# Mutations at a nanobody interface with a redox disulfide domain

A glutamate near the end of a helix, cradled by the backbone of the nanobody's CDR2, marked the binding site on the hybrid cluster protein-associated redox disulfide domain-containing protein from the Terrabacteria group. All structures and outcomes described here were predicted, and none was measured experimentally.

Target sequence: MEKKVTQDMIIADIIAQNPLAVDALMECGMGCITCPASQGESLAEASQVHGLDPEDVEAYVNRYLELVQP

Starting nanobody: DVQLVESGGGLVQPGGSLRLSCAASGRTSSIFLMGWFRQAPGKEREFIGAIAARSGRIYYALSEKGRFTISRDNSKNTLYLQMNSLRPEDTAVYYCAAIVFEPHSADPVADYWGQGTLVTVSS

Residues are numbered sequentially along each chain, without an antibody numbering scheme. Besides holding that glutamate, target E27, the starting CDR2 made polar contacts with target D23 and Y64. CDR1, CDR3 and the framework covered the target helix bearing Y60, R63, Y64 and L67. Each step mutated the incumbent, the best nanobody up to that point, and was judged against it.

## The surface around target L67

Step 1, A50G, weakened the modelled interaction. Binder A50 had only grazed target L67, and the variant could not be placed reliably. Glycine may have loosened the strand leading into CDR2, but that slight contact alone did not explain the loss.

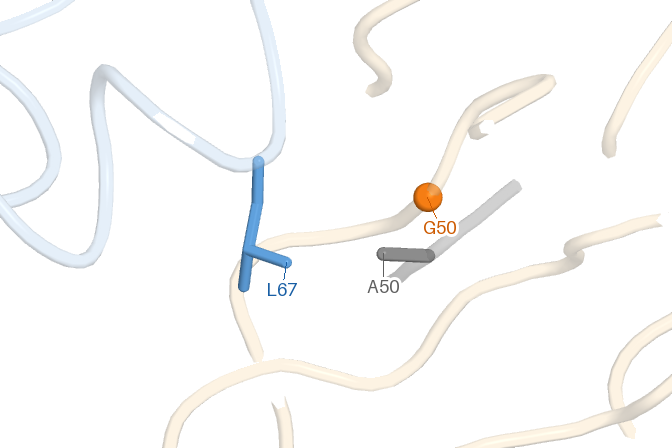
A50G beside target L67, with the old side chain in gray, the new residue in orange and the target in blue. Dashes in these pictures mark polar contacts in a single prediction; a bond that most other predictions lack is treated as absent in the text.

The L33M/V109I pair of step 2 was expected to hurt. Binder L33 had rested on target Y64 and L67, and binder V109 on the same leucine. Both replacements remained hydrophobic, which suggested a problem of shape, but no dependable pose emerged and neither could be blamed alone.

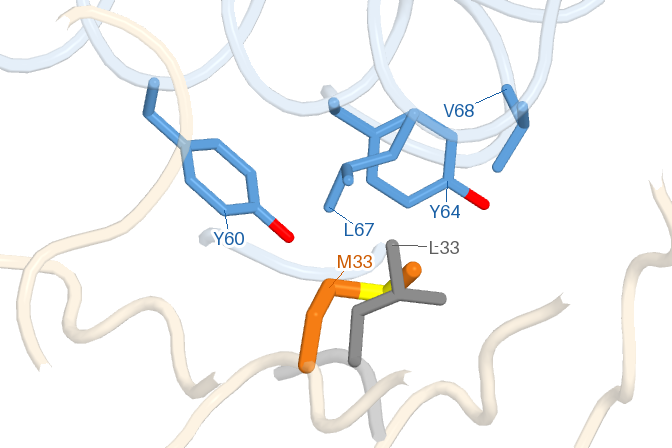
L33M with target Y60, Y64, L67 and V68.

In step 3, L33M/P103S gave a weaker predicted interaction. Binder P103 had lain at the fringe of target D56 and R63, and the variant's placement was uncertain. Methionine may have fitted poorly, or serine may have made CDR3 too flexible.

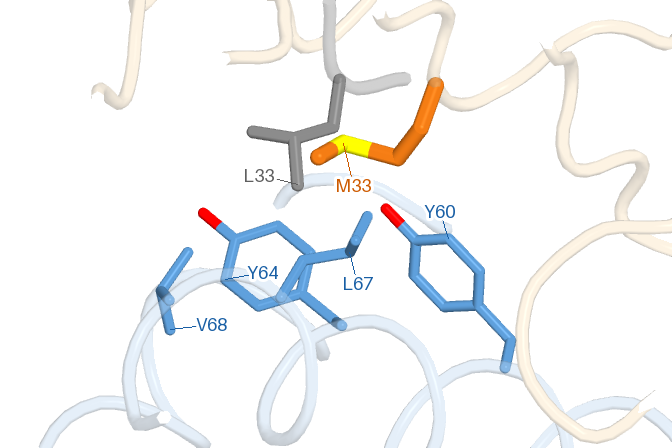
L33M near target Y60, Y64, L67 and V68.

## CDR2 and the neighbouring loops

With A53S/R57K in step 4, the modelled interaction became stronger, and this variant became the incumbent. Binder S53 retained the backbone hydrogen bond to target E27, while K57 reproduced the arginine's packing and salt bridge with target D23. Either positive side chain could therefore serve that aspartate, and the unchanged contacts left the gain unexplained.

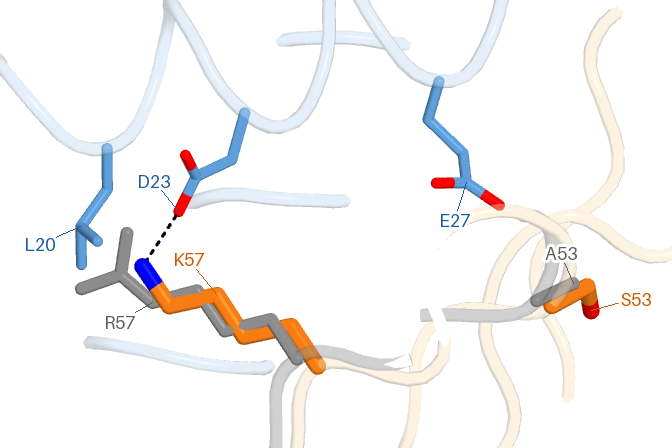
A53S/R57K with target L20, D23 and E27.

Step 5 introduced L33A/V100T, which was expected to hurt severely. Binder L33 had covered target Y64, L67 and V68, whereas V100 had bonded to target R63 through its backbone. Alanine removed hydrophobic surface and threonine added polarity, but their effects were not separated, and no trustworthy pose was available.

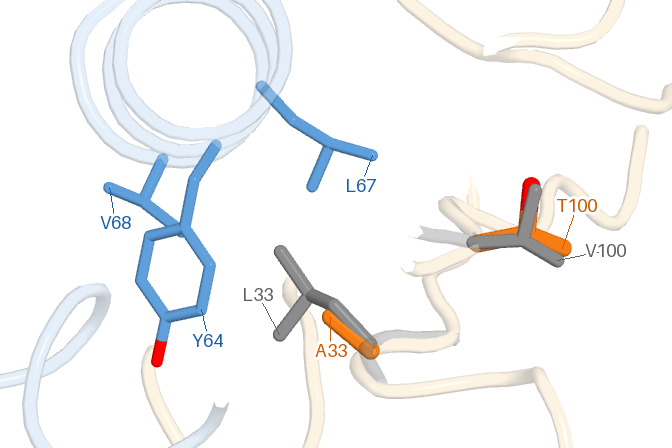
L33A/V100T laid onto the earlier design's pose, with target Y64, L67 and V68.

P103N, in step 6, left the modelled interaction weaker. The asparagine lay against target A59 and hydrogen-bonded to target R63, both of which the proline had merely brushed. However, binder V100 and F101 lost their backbone hydrogen bonds to that arginine, suggesting that the new contacts came at the cost of the loop's arrangement.

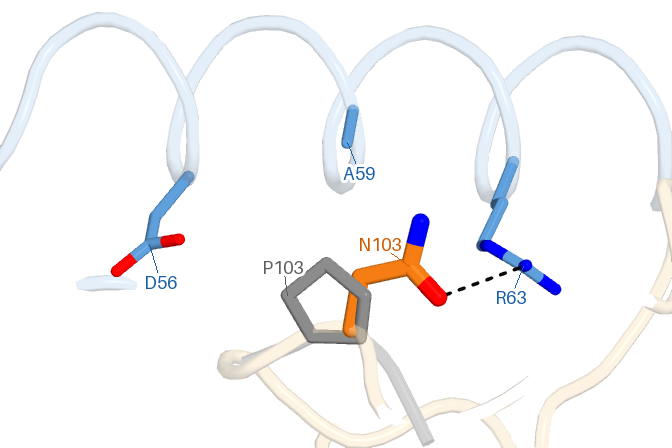
P103N with target D56, A59 and R63.

Step 7 combined L33M/Y59M, and the predicted interaction weakened sharply. Binder Y59 had hydrogen-bonded to target D23 and Y64 while lying against Y64 and V68. Methionine offers neither a hydroxyl nor a ring, a plausible cause, although L33M was also present and the binding geometry was unresolved.

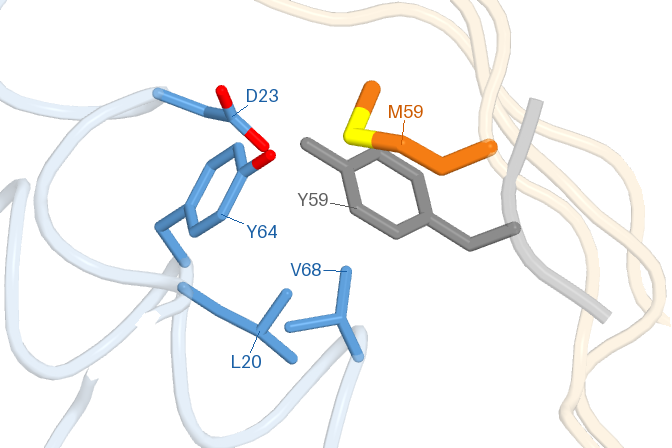
Y59M with target L20, D23, Y64 and V68.

The single mutation of step 8, S55D, was expected to hurt greatly. Binder S55 had held target E27 through both its backbone and its hydroxyl. The variant had no convincing pose, but a carboxylate placed beside the glutamate would probably replace hydrogen bonding with repulsion.

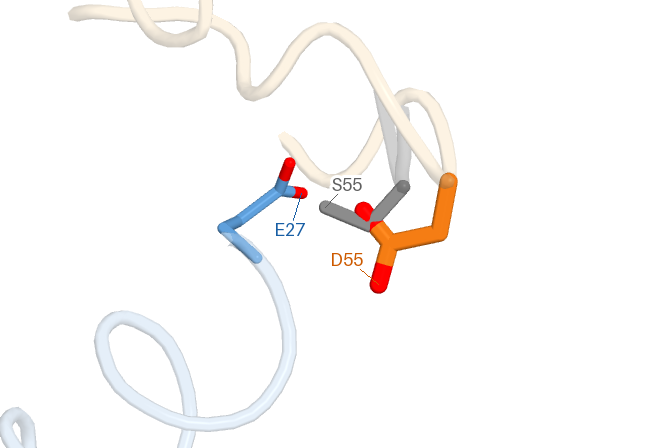
S55D beside target E27.

## CDR3 and CDR1 along the target helix

In step 9, P108L made the modelled interaction weaker. Binder P108 had touched target M1, whereas the leucine met target D56, and binder V109 gained target A59 and Y60. Meanwhile, binder F101 left target L52, and both it and V100 lost their backbone bonds to target R63. The new packing apparently did not repay the rearrangement.

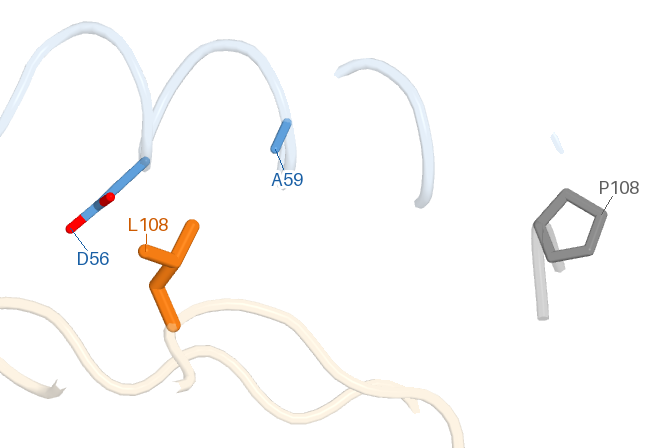
P108L with target D56 and A59, the old binder laid onto the new pose.

L33Y followed in step 10 and gave a far weaker predicted interaction. The leucine had fitted against target Y64, L67 and V68. A larger, rigid ring with a polar tip may have crowded this patch, though the variant could not be positioned well enough to confirm it.

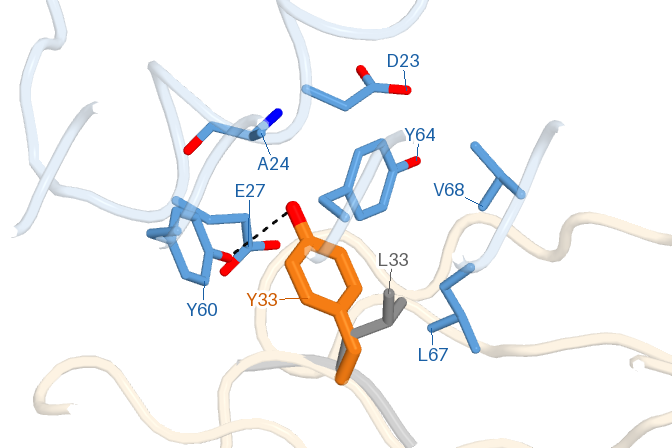
L33Y with target D23, A24, E27, Y60, Y64, L67 and V68.

Step 11, F101W/V109M, was expected to hurt. The tryptophan kept target C28, D56, V57 and Y60 but lost L52 and the backbone bond to R63. Binder residue 109 moved from target E66 and L67 to A59, Y60 and R63, and binder S53 lost its bond to target E27. Together, the bulkier side chains seemed to disturb the interface as far away as CDR2.

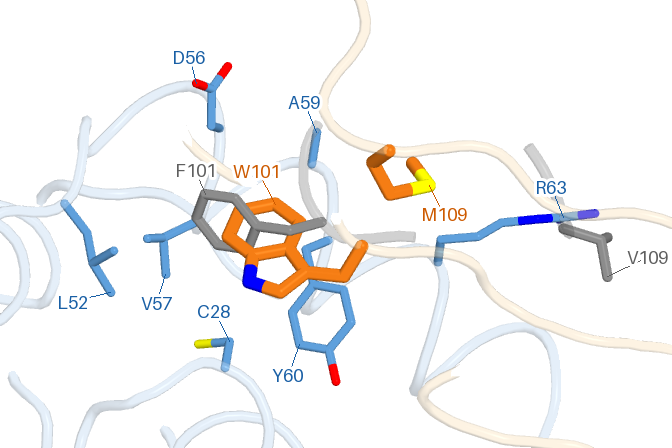
F101W/V109M with target C28, L52, D56, V57, A59, Y60 and R63.

Step 12, A110K, was expected to help and was carried forward. The alanine had skimmed target L67, and the lysine found no lasting partner on the target. Elsewhere, binder P103 and H104 settled on target L52, and H104 hydrogen-bonded to the backbone of target G51. In exchange, binder I99, V100 and F101 lost contacts with target Y60, R63 and L52, respectively. The benefit was probably indirect, through a repositioned CDR3 that could do without the V100 backbone bond.

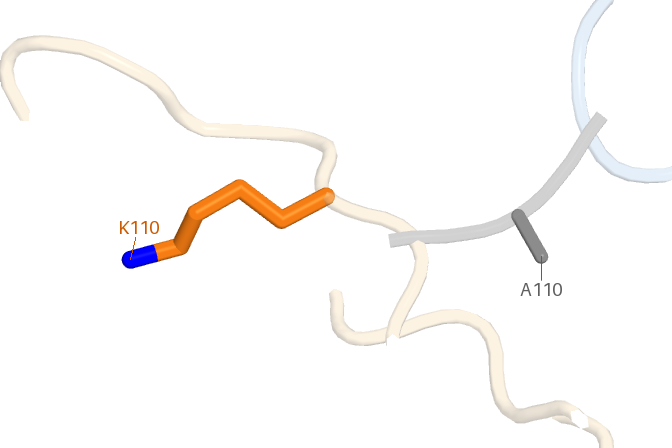
A110K with the old binder laid onto the new pose and no target residue near enough to draw.

I99F strengthened the modelled interaction in step 13 and joined the incumbent. The isoleucine had touched target R63, Y64 and L67, while the phenylalanine kept only L67. Binder F32 gained target L67, and binder F101 gained target V57. Some contacts disappeared, including binder F37 on target L67 and the S55 side-chain bond to target E27. The ring may have helped by seating the neighbouring aromatic residues better.

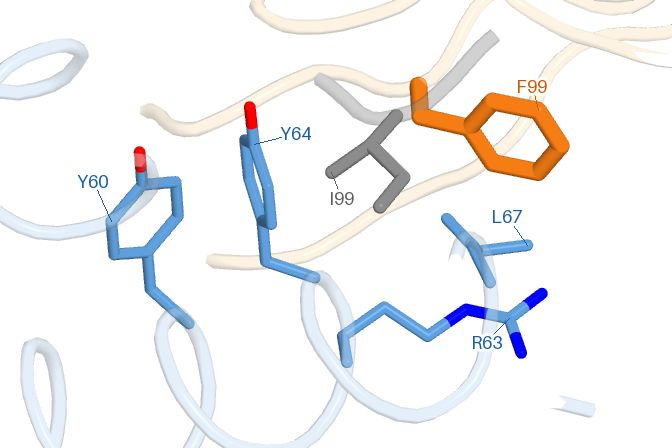
I99F with target Y60, R63, Y64 and L67.

## The glutamate cradle and the hydrophobic face

Under R54N/F101M in step 14, the predicted interaction became much weaker. Binder N54 preserved the arginine's contacts with target E27 and added hydrogen bonds to it. Binder M101, however, kept only target Y60, giving up C28, D56 and V57, and CDR3 lost contacts with target G51 and L52. Removal of the ring was the likelier cause, although this pair did not isolate it.

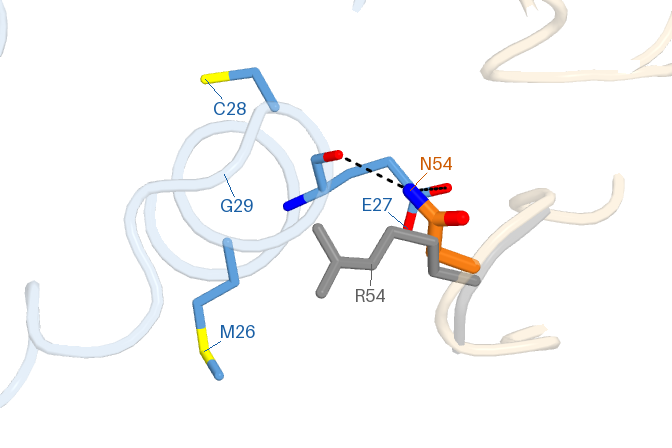
R54N with target M26, E27, C28 and G29.

Step 15 brought F32L/V109W and a weaker modelled interaction. Binder F32 had spanned target Y60, Y64 and L67, whereas leucine reached only Y60. The tryptophan spread onto target Y64 and L67 but left A59. Binder L33 also lost target L67, and binder S53 lost its bond to target E27, so the redistributed bulk apparently displaced other parts of the interface.

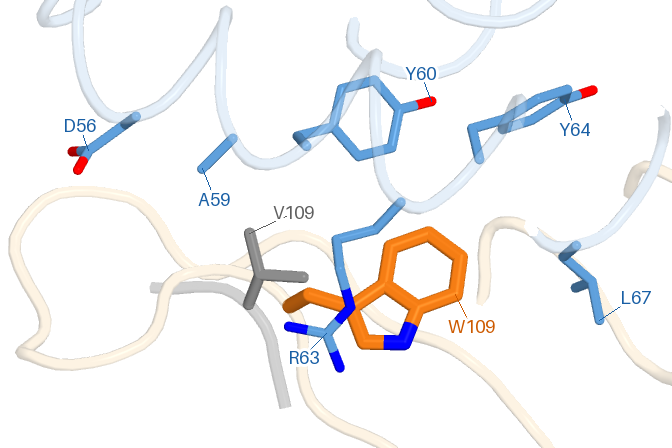
V109W with target D56, A59, Y60, R63, Y64 and L67.

S53A/P108A, in step 16, left the predicted interaction essentially unchanged, and the incumbent was retained. Binder A53 still bonded to target E27 through its backbone, and A108 still touched target D56, although binder R54 no longer lay against the glutamate. Neither the hydroxyl nor the proline ring appeared essential in this background.

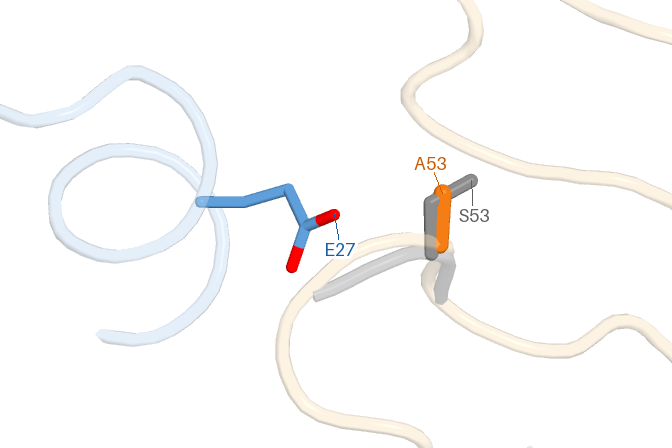
S53A beside target E27.

In step 17, F101R was expected to hurt badly. Of the phenylalanine's target partners, C28, D56, V57 and Y60, the arginine retained only Y60, and it formed no salt bridge with D56. Binder F32 also lost target Y60 and L67. A flexible, charged side chain seemed a poor match for this largely nonpolar recess.

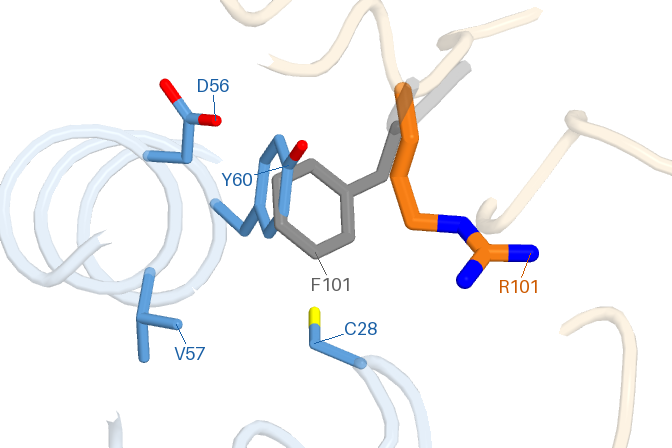
F101R with target C28, D56, V57 and Y60.

L33A alone made little difference to the modelled interaction in step 18 and was not adopted. Alanine gave up target Y64 and V68 and scarcely reached L67, but binder F47 and A50 closed onto that leucine, perhaps compensating. The large loss in step 5 may therefore have reflected V100T, the combination or the earlier background.

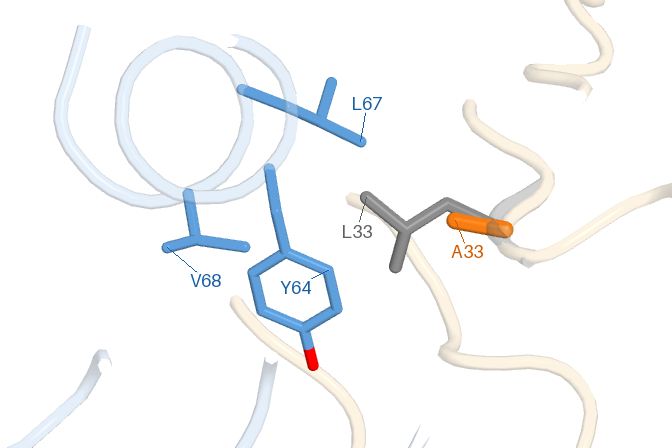
L33A with target Y64, L67 and V68.

## The interface as a whole

The best design carried A53S/R57K/I99F/A110K. Its predicted interaction was far stronger than that of the starting nanobody, and its interface was modelled with confidence.

Final nanobody: DVQLVESGGGLVQPGGSLRLSCAASGRTSSIFLMGWFRQAPGKEREFIGAIASRSGKIYYALSEKGRFTISRDNSKNTLYLQMNSLRPEDTAVYYCAAFVFEPHSADPVKDYWGQGTLVTVSS

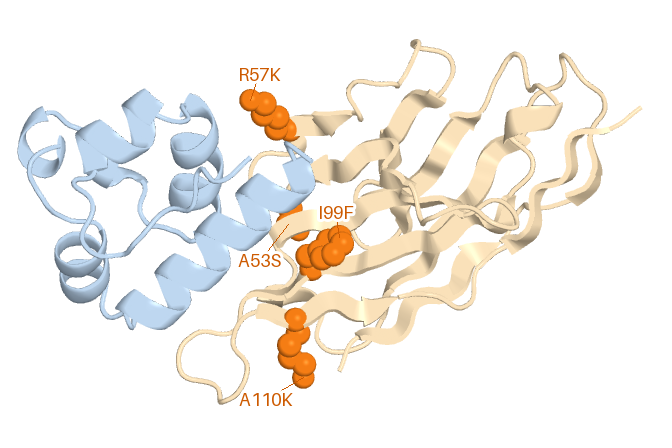
The final complex, with the target in pale blue, the binder in pale orange and side chains differing from the start as orange spheres.

At the target's acidic edge, the predictions favored a CDR2 whose backbone at positions 53 to 55 cradled target E27. Serine or alanine served at 53, and a neutral serine suited 55. A positive side chain at binder position 57 paired with target D23, while tyrosine at 59 linked that aspartate to target Y64 and V68.

Along the helix, the predictions favored phenylalanine at binder position 101, against target C28, V57 and Y60, and at 32 and 99, around target L67. Leucine suited binder position 33, with alanine tolerated in the final background. In the preferred CDR3, P103 and H104 lay on target L52, V109 rested on the helix, D111 paired with target R63, and K110 appeared to act indirectly.

The clearest mutations to avoid were S55D, L33Y and F101R, followed by A50G, P103N and P108L. Replacements of binder F32, Y59 and V109 were also expected to hurt, but were tested only alongside other mutations.